Minibinder against a cytidyltransferase-like protein, one variant at a time

The target is a cytidyltransferase-like protein from Micrococcales, possibly just one domain of it.

Target sequence: MSKPFRHGLALGKFYPLHAGYSNLIRKALRQCDEVTVQLLVNSAETNPLKTRLTWLQQEHPNANIVAGVDDSEVDFDSPTAWDEHMRAIERLLPKPIDAAFTSNECSAELVRRLGALWVQVDPG

Starting minibinder, 68 residues: NVEEKLEELIEEFFEEYAGESKVTKADFNNAIQKAYQIAEKFIKDEEEVDEAVIKVTLTLLKKYKLIN

Here is the predicted structure of the unmutated complex.
């Protein structure tokens, strides 16, 4: 089946590892020629980045798994916090995206700022 | 059945945007979201859900150019 998008960004709740991220990434890989998965961590986090990165790479060898730091405020009503969050995301995008694959909630603002299509799926 | 309901969704979209060659990304996203809601209600297999929604996505993209 033909894929509708060239480059997709897979976003979700990355903090705890769980099977829901695999579903989101698989949906992106089915619909996009290339998929970037961003693993953004807060520098104060205790969960090992290396373990999460290794798990994602083993599960999804066909995705571009990238990691970085996003210390911006978790306040999605704040335009300043959004500017910082977007800079962290944009630093880890090698090229423009056609679609963002997200699980829910604050994704409308993210998609608006990315200028991409939003493929939201049931957070399951 | 799921195919019938997805065809109804497409037909409703075509009626709403009759005579247009461009649609906003927001309107497109809403249609795709509805397609997922329909497919997930009737189809259990993840890959089969995605294939059903991809068909809707491609159908709409063949007719419309997307704008912000």
């Amino acid at each position: 089946m033909s894929k509708p998008f060239r480059h997709g960004l897979a976003l979700g709740k990355f903090y705890p590892l769980h099977a829901g991220y695999s579903n989101l990434i698989r949906k992106a890989l089915r619909q996009c020629d290339e998929v970037t998965v961003q693993l953004l961590v807060n520098s104060a986090e205790t969960n090992p980045l290396k373990t999460r990165l290794t798990w994602l790479q083993q599960e999804h060898p066909n995705a571009n798994i990238v990691a970085g730091v996003d210390d911006s405020e978790v306040d999605f009503d704040s335009p300043t916090a959004w500017d910082e969050h977007m800079r962290a995301i944009e630093r880890l995008l090698p090229k423009p995206i056609d679609a963002a694959f997200t699980s829910n909630e604050c994704s409308a603002e993210l998609v608006r700022r990315l200028g991409a299509l939003w493929v939201q799926v049931d957070p399951g | 059945n799921v195919e019938e309901k997805l065809e109804e969704l497409i037909e409703e979209f075509f009626e709403e945007y009759a005579g247009e060659s461009k649609v906003t990304k927001a309107d497109f996203n809403n249609a795709i979201q509805k397609a997922y809601q329909i497919a997930e209600k009737f189809i259990k297999d993840e890959e089969e859900v995605d294939e059903a929604v991809i068909k809707v996505t491609l159908t709409l993209l063949k007719k419309y150019k997307l704008i912000n």

Nobody has measured binding here: the structures and the effects described below all come out of a structure prediction model.

The first variant is N29->S, in the binder's helix 2. It ranks far worse than the starting design, which stays the reference. In the reference, N29 packs against the target's L117 and W118, and its side chain hydrogen-bonds to the backbone of W118. With serine, the model finds no pose it trusts, so there are no new contacts to compare. Serine is also polar but smaller, so it may fill less of the space beside those two residues.

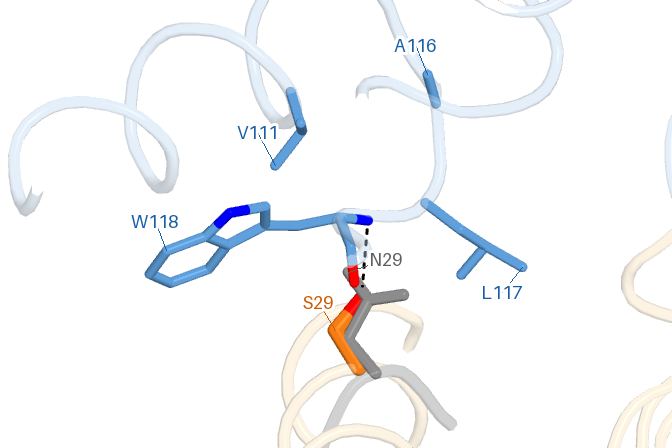
Close-up of N29->S, with the old side chain in gray, the new one in orange and the target's V111, A116, L117 and W118 in blue. These views use one predicted model apiece and draw its polar contacts as dashes; the text follows the consensus of the predictions, so the two can differ.

Next is F28->M, one position earlier in helix 2. This mutation is computed to be very unfavorable, and the starting design remains the reference. F28 packs on the target's L117, a contact between two hydrophobic side chains. Methionine is hydrophobic too, but it lacks the aromatic ring. The predicted complex loses its confident placement, and the chemistry alone doesn't account for so large a drop.

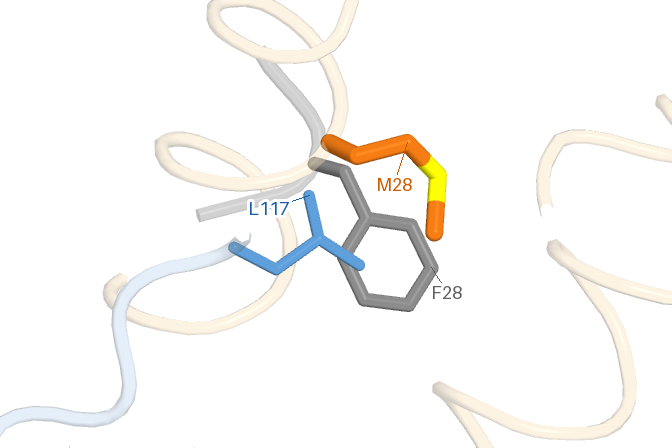
Close-up of F28->M beside the target's L117.

The next variant moves to the loop at the binder's C-terminal end, with L66->I. It ranks far worse, so the reference doesn't change. L66 also packs on the target's L117. Isoleucine has the same size and the same greasy character, differing only in where it branches. The model can't place this variant reliably, and the contacts don't say why such a mild swap should cost so much.

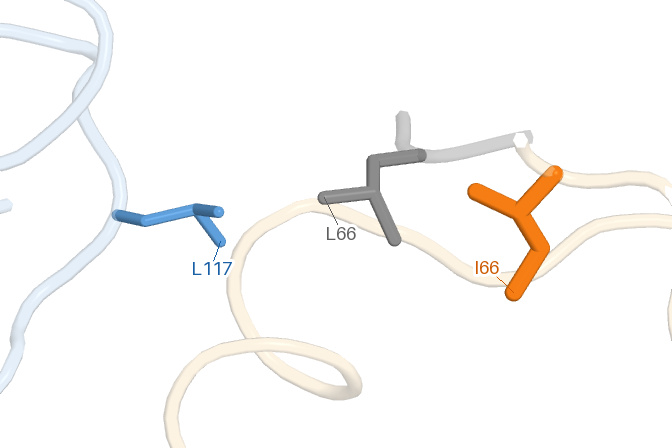
Close-up of L66->I near the target's L117, with the variant laid onto the earlier design's pose.

Then comes E51->W in helix 3. It is computed to be strongly unfavorable, and the reference is kept. E51 rests against M1, the first residue of the target. Tryptophan is much larger and carries no charge, and the prediction no longer settles on one binding arrangement. My guess is that the bulk is the problem, since there may be little room for a big aromatic side chain next to M1.

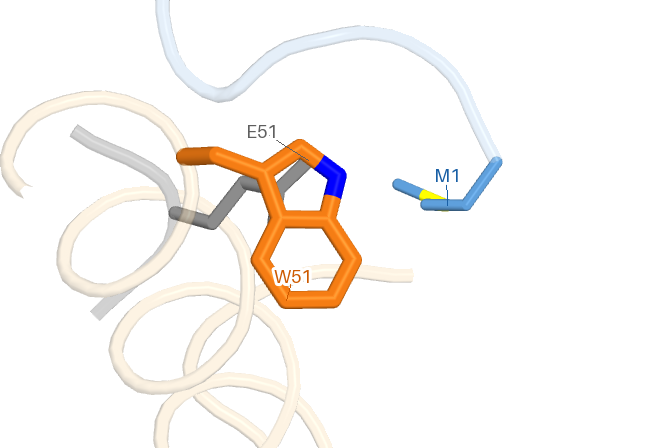
Close-up of E51->W beside the target's M1.

E40->L is a mutation near the end of helix 2. The variant ranks far worse, and the starting design is still the reference. E40 makes only slight contact with the target's K27, so there is little interface to lose. Leucine swaps a charged side chain for a greasy one, which may suit this spot poorly. Still, with no dependable pose for the variant, the size of the drop goes unexplained.

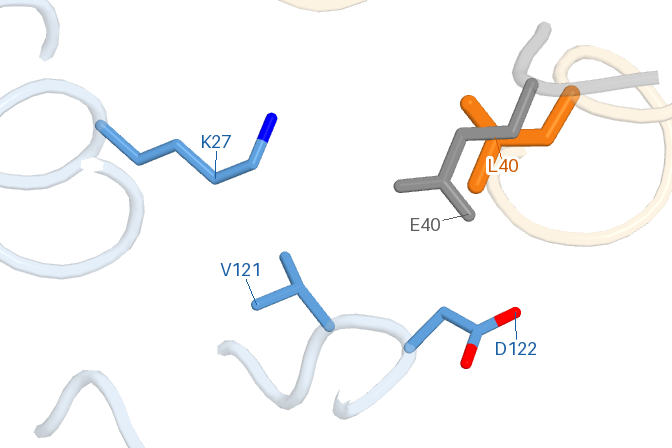
Close-up of E40->L with the target's K27, V121 and D122, the variant laid onto the earlier design's pose.

The next variant combines F28->M + N29->S + V49->I. It ranks better than the starting design and becomes the new reference. M28 keeps the packing on the target's L117. S29 keeps the side-chain hydrogen bond to the backbone of W118 and still packs on W118, though no longer on L117. V49, in helix 3, has no steady target contact, and neither does I49. Elsewhere, the binder's E46 gains a salt bridge with K27, while I54 stops packing on R30. The first two mutations each look bad alone, so the benefit belongs to the set. V49->I is never tested separately, and the contacts don't reveal what it contributes.

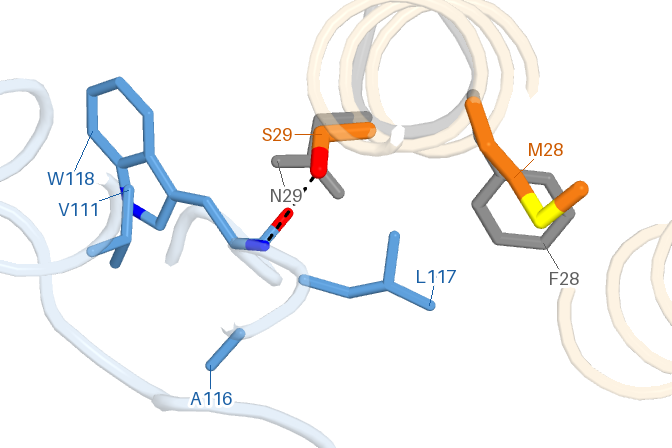
Close-up of N29->S and F28->M with the target's V111, A116, L117 and W118.

On that new reference, the next variant is S29->F + L58->Y + N68->E. The set is computed to be very unfavorable, so the reference holds. S29 hydrogen-bonds to the backbone of W118 and packs on that residue; L58, in helix 3, packs on the target's S2 and P4; N68, in the end loop, only brushes R6. The model has no trusted pose for the triple variant. Phenylalanine's side chain can't hydrogen-bond as serine's does, which is a plausible part of the cost, but the three mutations aren't separated.

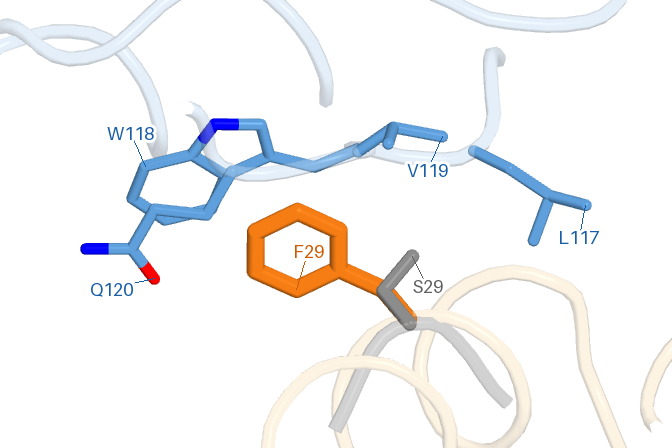
Close-up of S29->F with the target's L117, W118, V119 and Q120, the variant laid onto the earlier design's pose.

D50->Y changes a residue in helix 3. It ranks far worse, and the reference stays put. D50 is negatively charged and forms salt bridges with two positive target residues, K27 and R30, also packing on R30. Tyrosine is neutral at ordinary pH and can't replace those salt bridges. That loss is the likely reason the predicted complex falls apart, although the variant has no reliable contacts to confirm it.

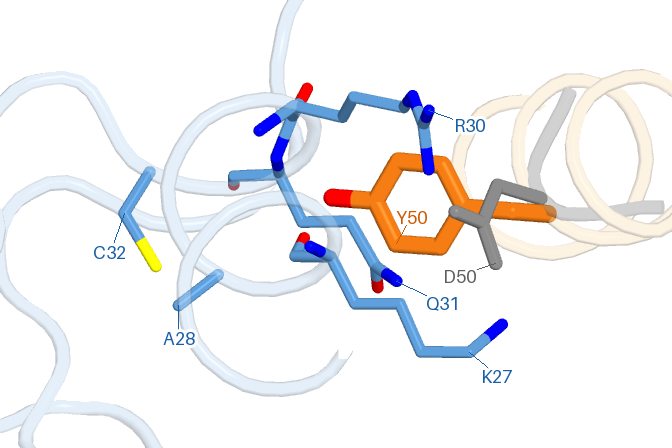
Close-up of D50->Y with the target's K27, A28, R30, Q31 and C32, the variant laid onto the earlier design's pose.

Back in the end loop, the next variant is L66->N. This one ranks better and is carried forward as the reference. L66 touches L117 in the starting design, but in the current reference it has no steady target contact, and N66 has none either. The only listed change is a loss: the binder's I67 no longer packs on the target's F5. The contacts therefore don't explain the gain. Possibly a polar side chain is simply more at ease in a loop position that isn't holding the target.

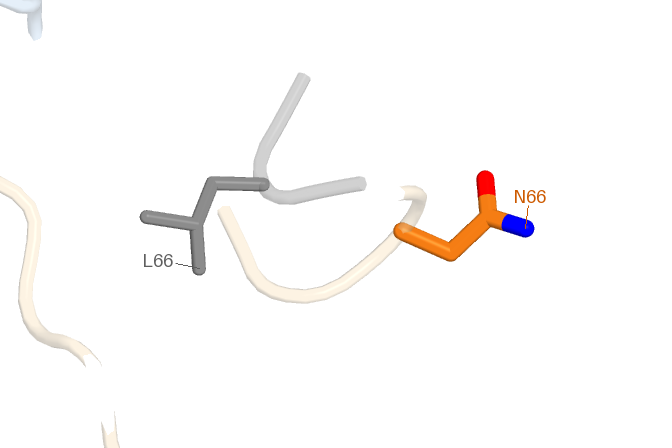
Close-up of L66->N, with the old binder laid onto the new pose; no target residue is close enough to be drawn.

The next mutation returns to helix 2 with E40->R. It is computed to be favorable, and the variant becomes the reference. E40 has no steady contact in the previous reference. R40 forms a salt bridge with the target's D122, packs on it, and hydrogen-bonds through its side chain to the backbone of V121. It also sits close to K27, which has the same charge, so the move isn't free of cost. Around it, I32 gains packing on V119, Y36 on V121 and E46 on K27, while E46 lets go of N23. The opposite charges of R40 and D122 probably drive the improvement.

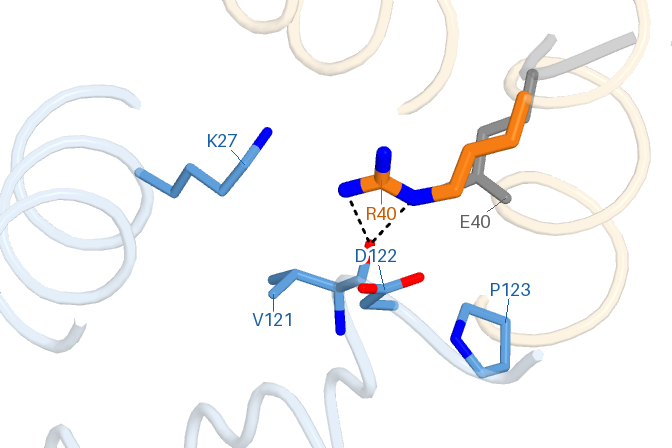
Close-up of E40->R with the target's K27, V121, D122 and P123.

K55->I is a mutation in helix 3. It ranks about level with the reference, which is kept. K55 packs on the target's M1, and I55 makes no steady contact at all. Losing that touch without a visible penalty suggests that K55 adds little to the predicted binding.

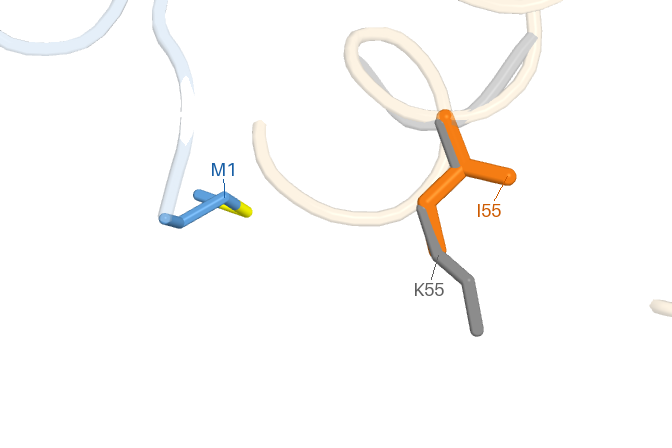
Close-up of K55->I beside the target's M1.

Also in helix 3 is E47->Q. Its computed effect is neutral, so the reference doesn't move. Both side chains pack on the target's R30. Glutamine is close to glutamate in size but has no charge. The model apparently doesn't need a negative charge here, even with a positive arginine alongside, and no salt bridge is listed for E47 in the first place.

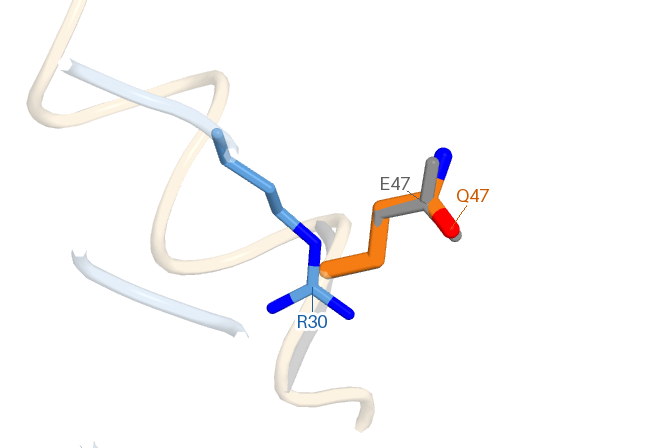
Close-up of E47->Q beside the target's R30.

Y36->A cuts a large side chain in helix 2 down to a small one. The variant ranks worse, though the drop is not among the largest, and the reference stands. Y36 hydrogen-bonds to the target's Q31 and packs on V119, V121 and P123. Alanine keeps none of this. I32 also loses V119, and R40 loses both its hydrogen bond to the backbone of V121 and its packing on D122. Alanine is likely too small to fill the space the tyrosine occupies.

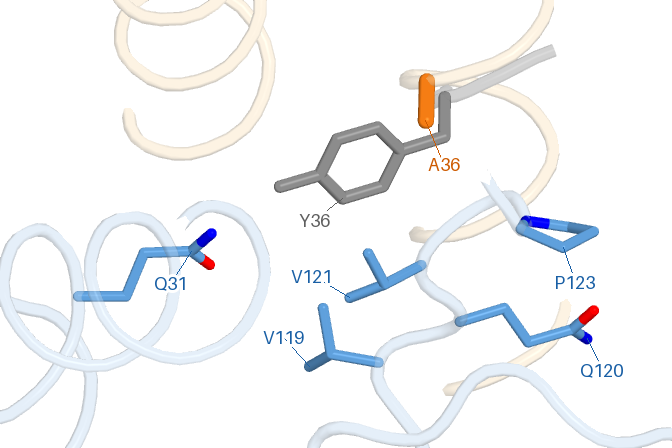
Close-up of Y36->A with the target's Q31, V119, Q120, V121 and P123.

Next door in helix 2 is Q37->I. It is computed to be neither favorable nor unfavorable, and the reference remains. Q37 packs on the target's P123, and so does I37. The binder's Q33 loses its hydrogen bond to Q120, with no clear effect on the ranking. Proline is a fairly hydrophobic partner, so a greasy side chain can plausibly stand in for glutamine here.

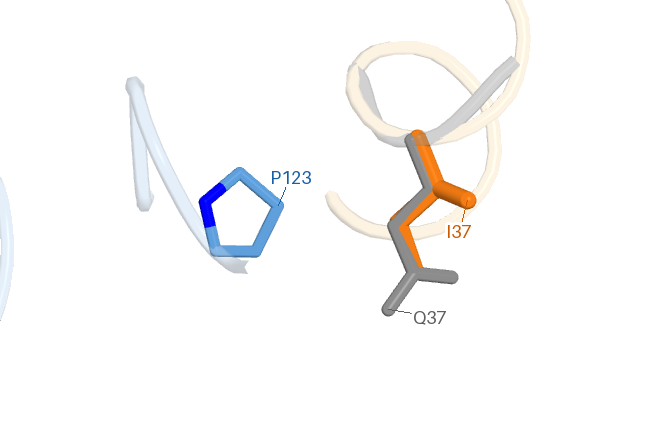
Close-up of Q37->I beside the target's P123.

S29->M goes back to the middle of helix 2. This variant ranks far worse, and the reference is unchanged. Methionine still packs on the target's W118, but the side-chain hydrogen bond to that residue's backbone is gone. Q33 also loses its hydrogen bond to Q120, and R40 loses the backbone of V121 and its packing on D122. Methionine's side chain is poorly suited to hydrogen bonding, so the missing polar contact is the likeliest cause.

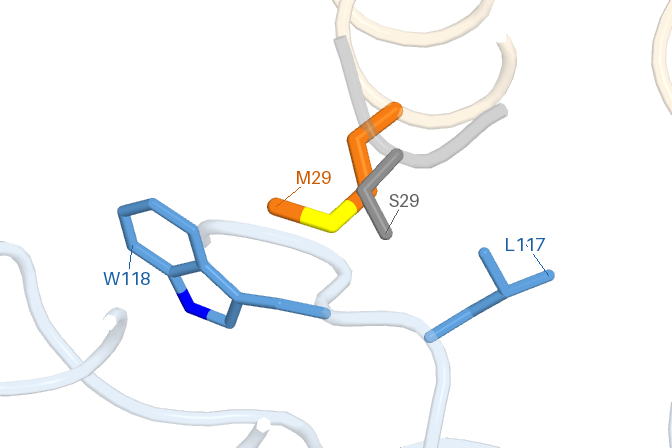
Close-up of S29->M with the target's L117 and W118.

Q37->M tries another hydrophobic residue at position 37. It ranks on a par with the reference, which stays in place. Like glutamine, methionine packs on P123, and no other contact is listed as changing. The two side chains are similar in length, which fits with the position tolerating the swap.

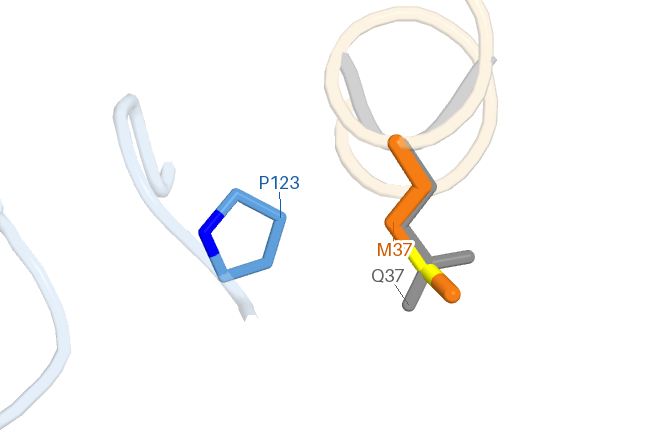
Close-up of Q37->M beside the target's P123.

The next variant joins Y36->F + D50->E + T57->S. Together they are computed to be very unfavorable, and the reference is retained. F36 has no steady target contact, so the hydrogen bond to Q31 and the packing on V119, V121 and P123 all go. E50 keeps its salt bridge with R30 but loses the one with K27. S57, in helix 3, still packs on P4 but not on F5. E51 gains a salt bridge with R30, while I32, Q33 and R40 each lose a contact. Phenylalanine lacks tyrosine's hydroxyl, which may matter at position 36, but this variant can't divide the blame.

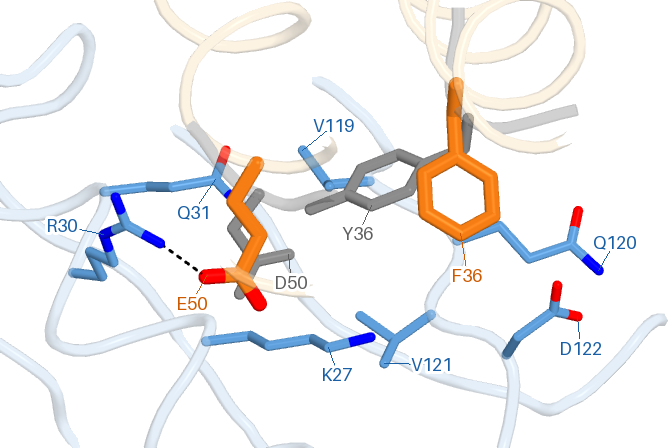
Close-up of D50->E and Y36->F with the target's K27, R30, Q31, V119, Q120, V121 and D122.

Another triple follows, Q37->V + E51->I + K55->L. It ranks about the same as the reference, so nothing is carried forward. V37 still packs on P123. I51 and L55 both drop from packing on M1 to grazing it. The modelled complex seems to tolerate weaker contact with M1, as well as the lost charges at 51 and 55, though small opposing effects could be hidden in the sum.

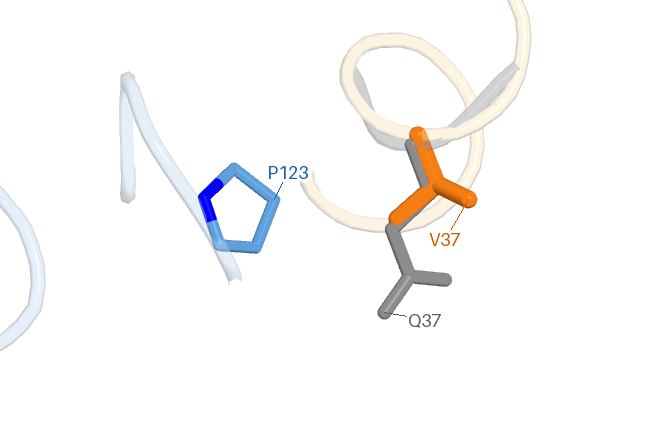
Close-up of Q37->V beside the target's P123.

The next variant is S29->T + E46->F + L58->M. It ranks far worse, and the reference stays. T29 keeps both the hydrogen bond to the backbone of W118 and the packing on W118. M58 keeps S2 and P4 and adds K3. The clearest loss is at position 46 in helix 3: E46 has a salt bridge with K27, packs on it and hydrogen-bonds to it through its own backbone, whereas F46 only packs on N23. K25 gains packing on A116 and Y36 a hydrogen bond to K27, but I32, Q33 and Y36 each lose a contact as well. An uncharged ring in place of a negative charge facing a lysine is the likely weak point, though it isn't tested alone.

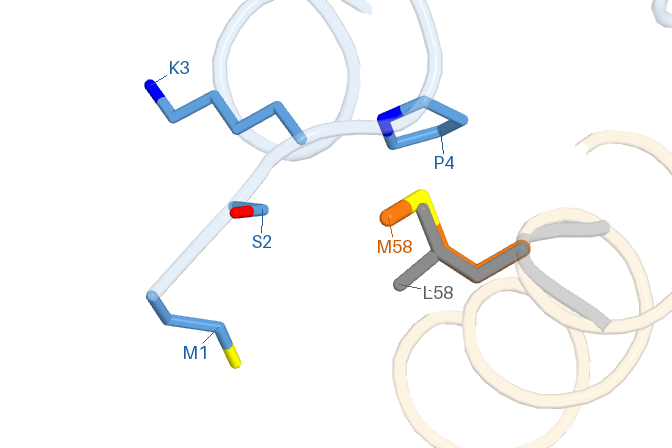
Close-up of L58->M with the target's M1, S2, K3 and P4.

That leaves the E40->R variant as the best design. It differs from the start by F28->M, N29->S, E40->R, V49->I and L66->N, and it ranks far better than the start, with a confidently predicted interface.

Best design: NVEEKLEELIEEFFEEYAGESKVTKADMSNAIQKAYQIARKFIKDEEEIDEAVIKVTLTLLKKYKNIN

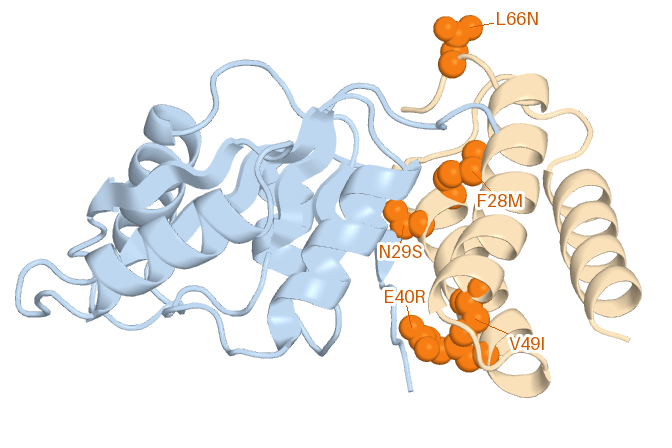
The whole final complex, with the target in pale blue, the binder in pale orange and the side chains that differ from the start shown as orange spheres.

So what does this target want, going by the predictions? Along helix 2, they favor a small polar side chain at position 29 that can hydrogen-bond to the backbone of W118. Serine does this in the best design. Methionine there ranks far worse by itself, and phenylalanine does so as part of a set. Asparagine also works in the starting design, where serine alone fails, so the neighbors matter. M28 and K25 both pack on L117, but K25 is never mutated.

Position 36 favors tyrosine, which reaches Q31, V119, V121 and P123. Alanine ranks worse, and phenylalanine appears only in a losing set. Position 40 favors a positive charge facing D122, while leucine fails in the starting design. Position 37 is forgiving: glutamine, isoleucine and methionine rank alike against P123, and valine is tolerated within a neutral set.

Helix 3 faces the positive K27 and R30, so negative charge is favored at 50 and probably at 46. Tyrosine at 50 is best avoided; the evidence against phenylalanine at 46 comes from a set. Charge at 47 looks optional.

Around M1, K55 can be replaced with isoleucine at no visible cost, but tryptophan at 51 is a poor bet. L58 and L61 pack on P4, which suits hydrophobic side chains, though 58 is changed only within sets and 61 never is. At position 66, away from steady contact, asparagine is favored in the later design.

The broader lesson is to retest mutations when the background changes. F28->M and N29->S each rank far worse alone, yet both sit in the best design.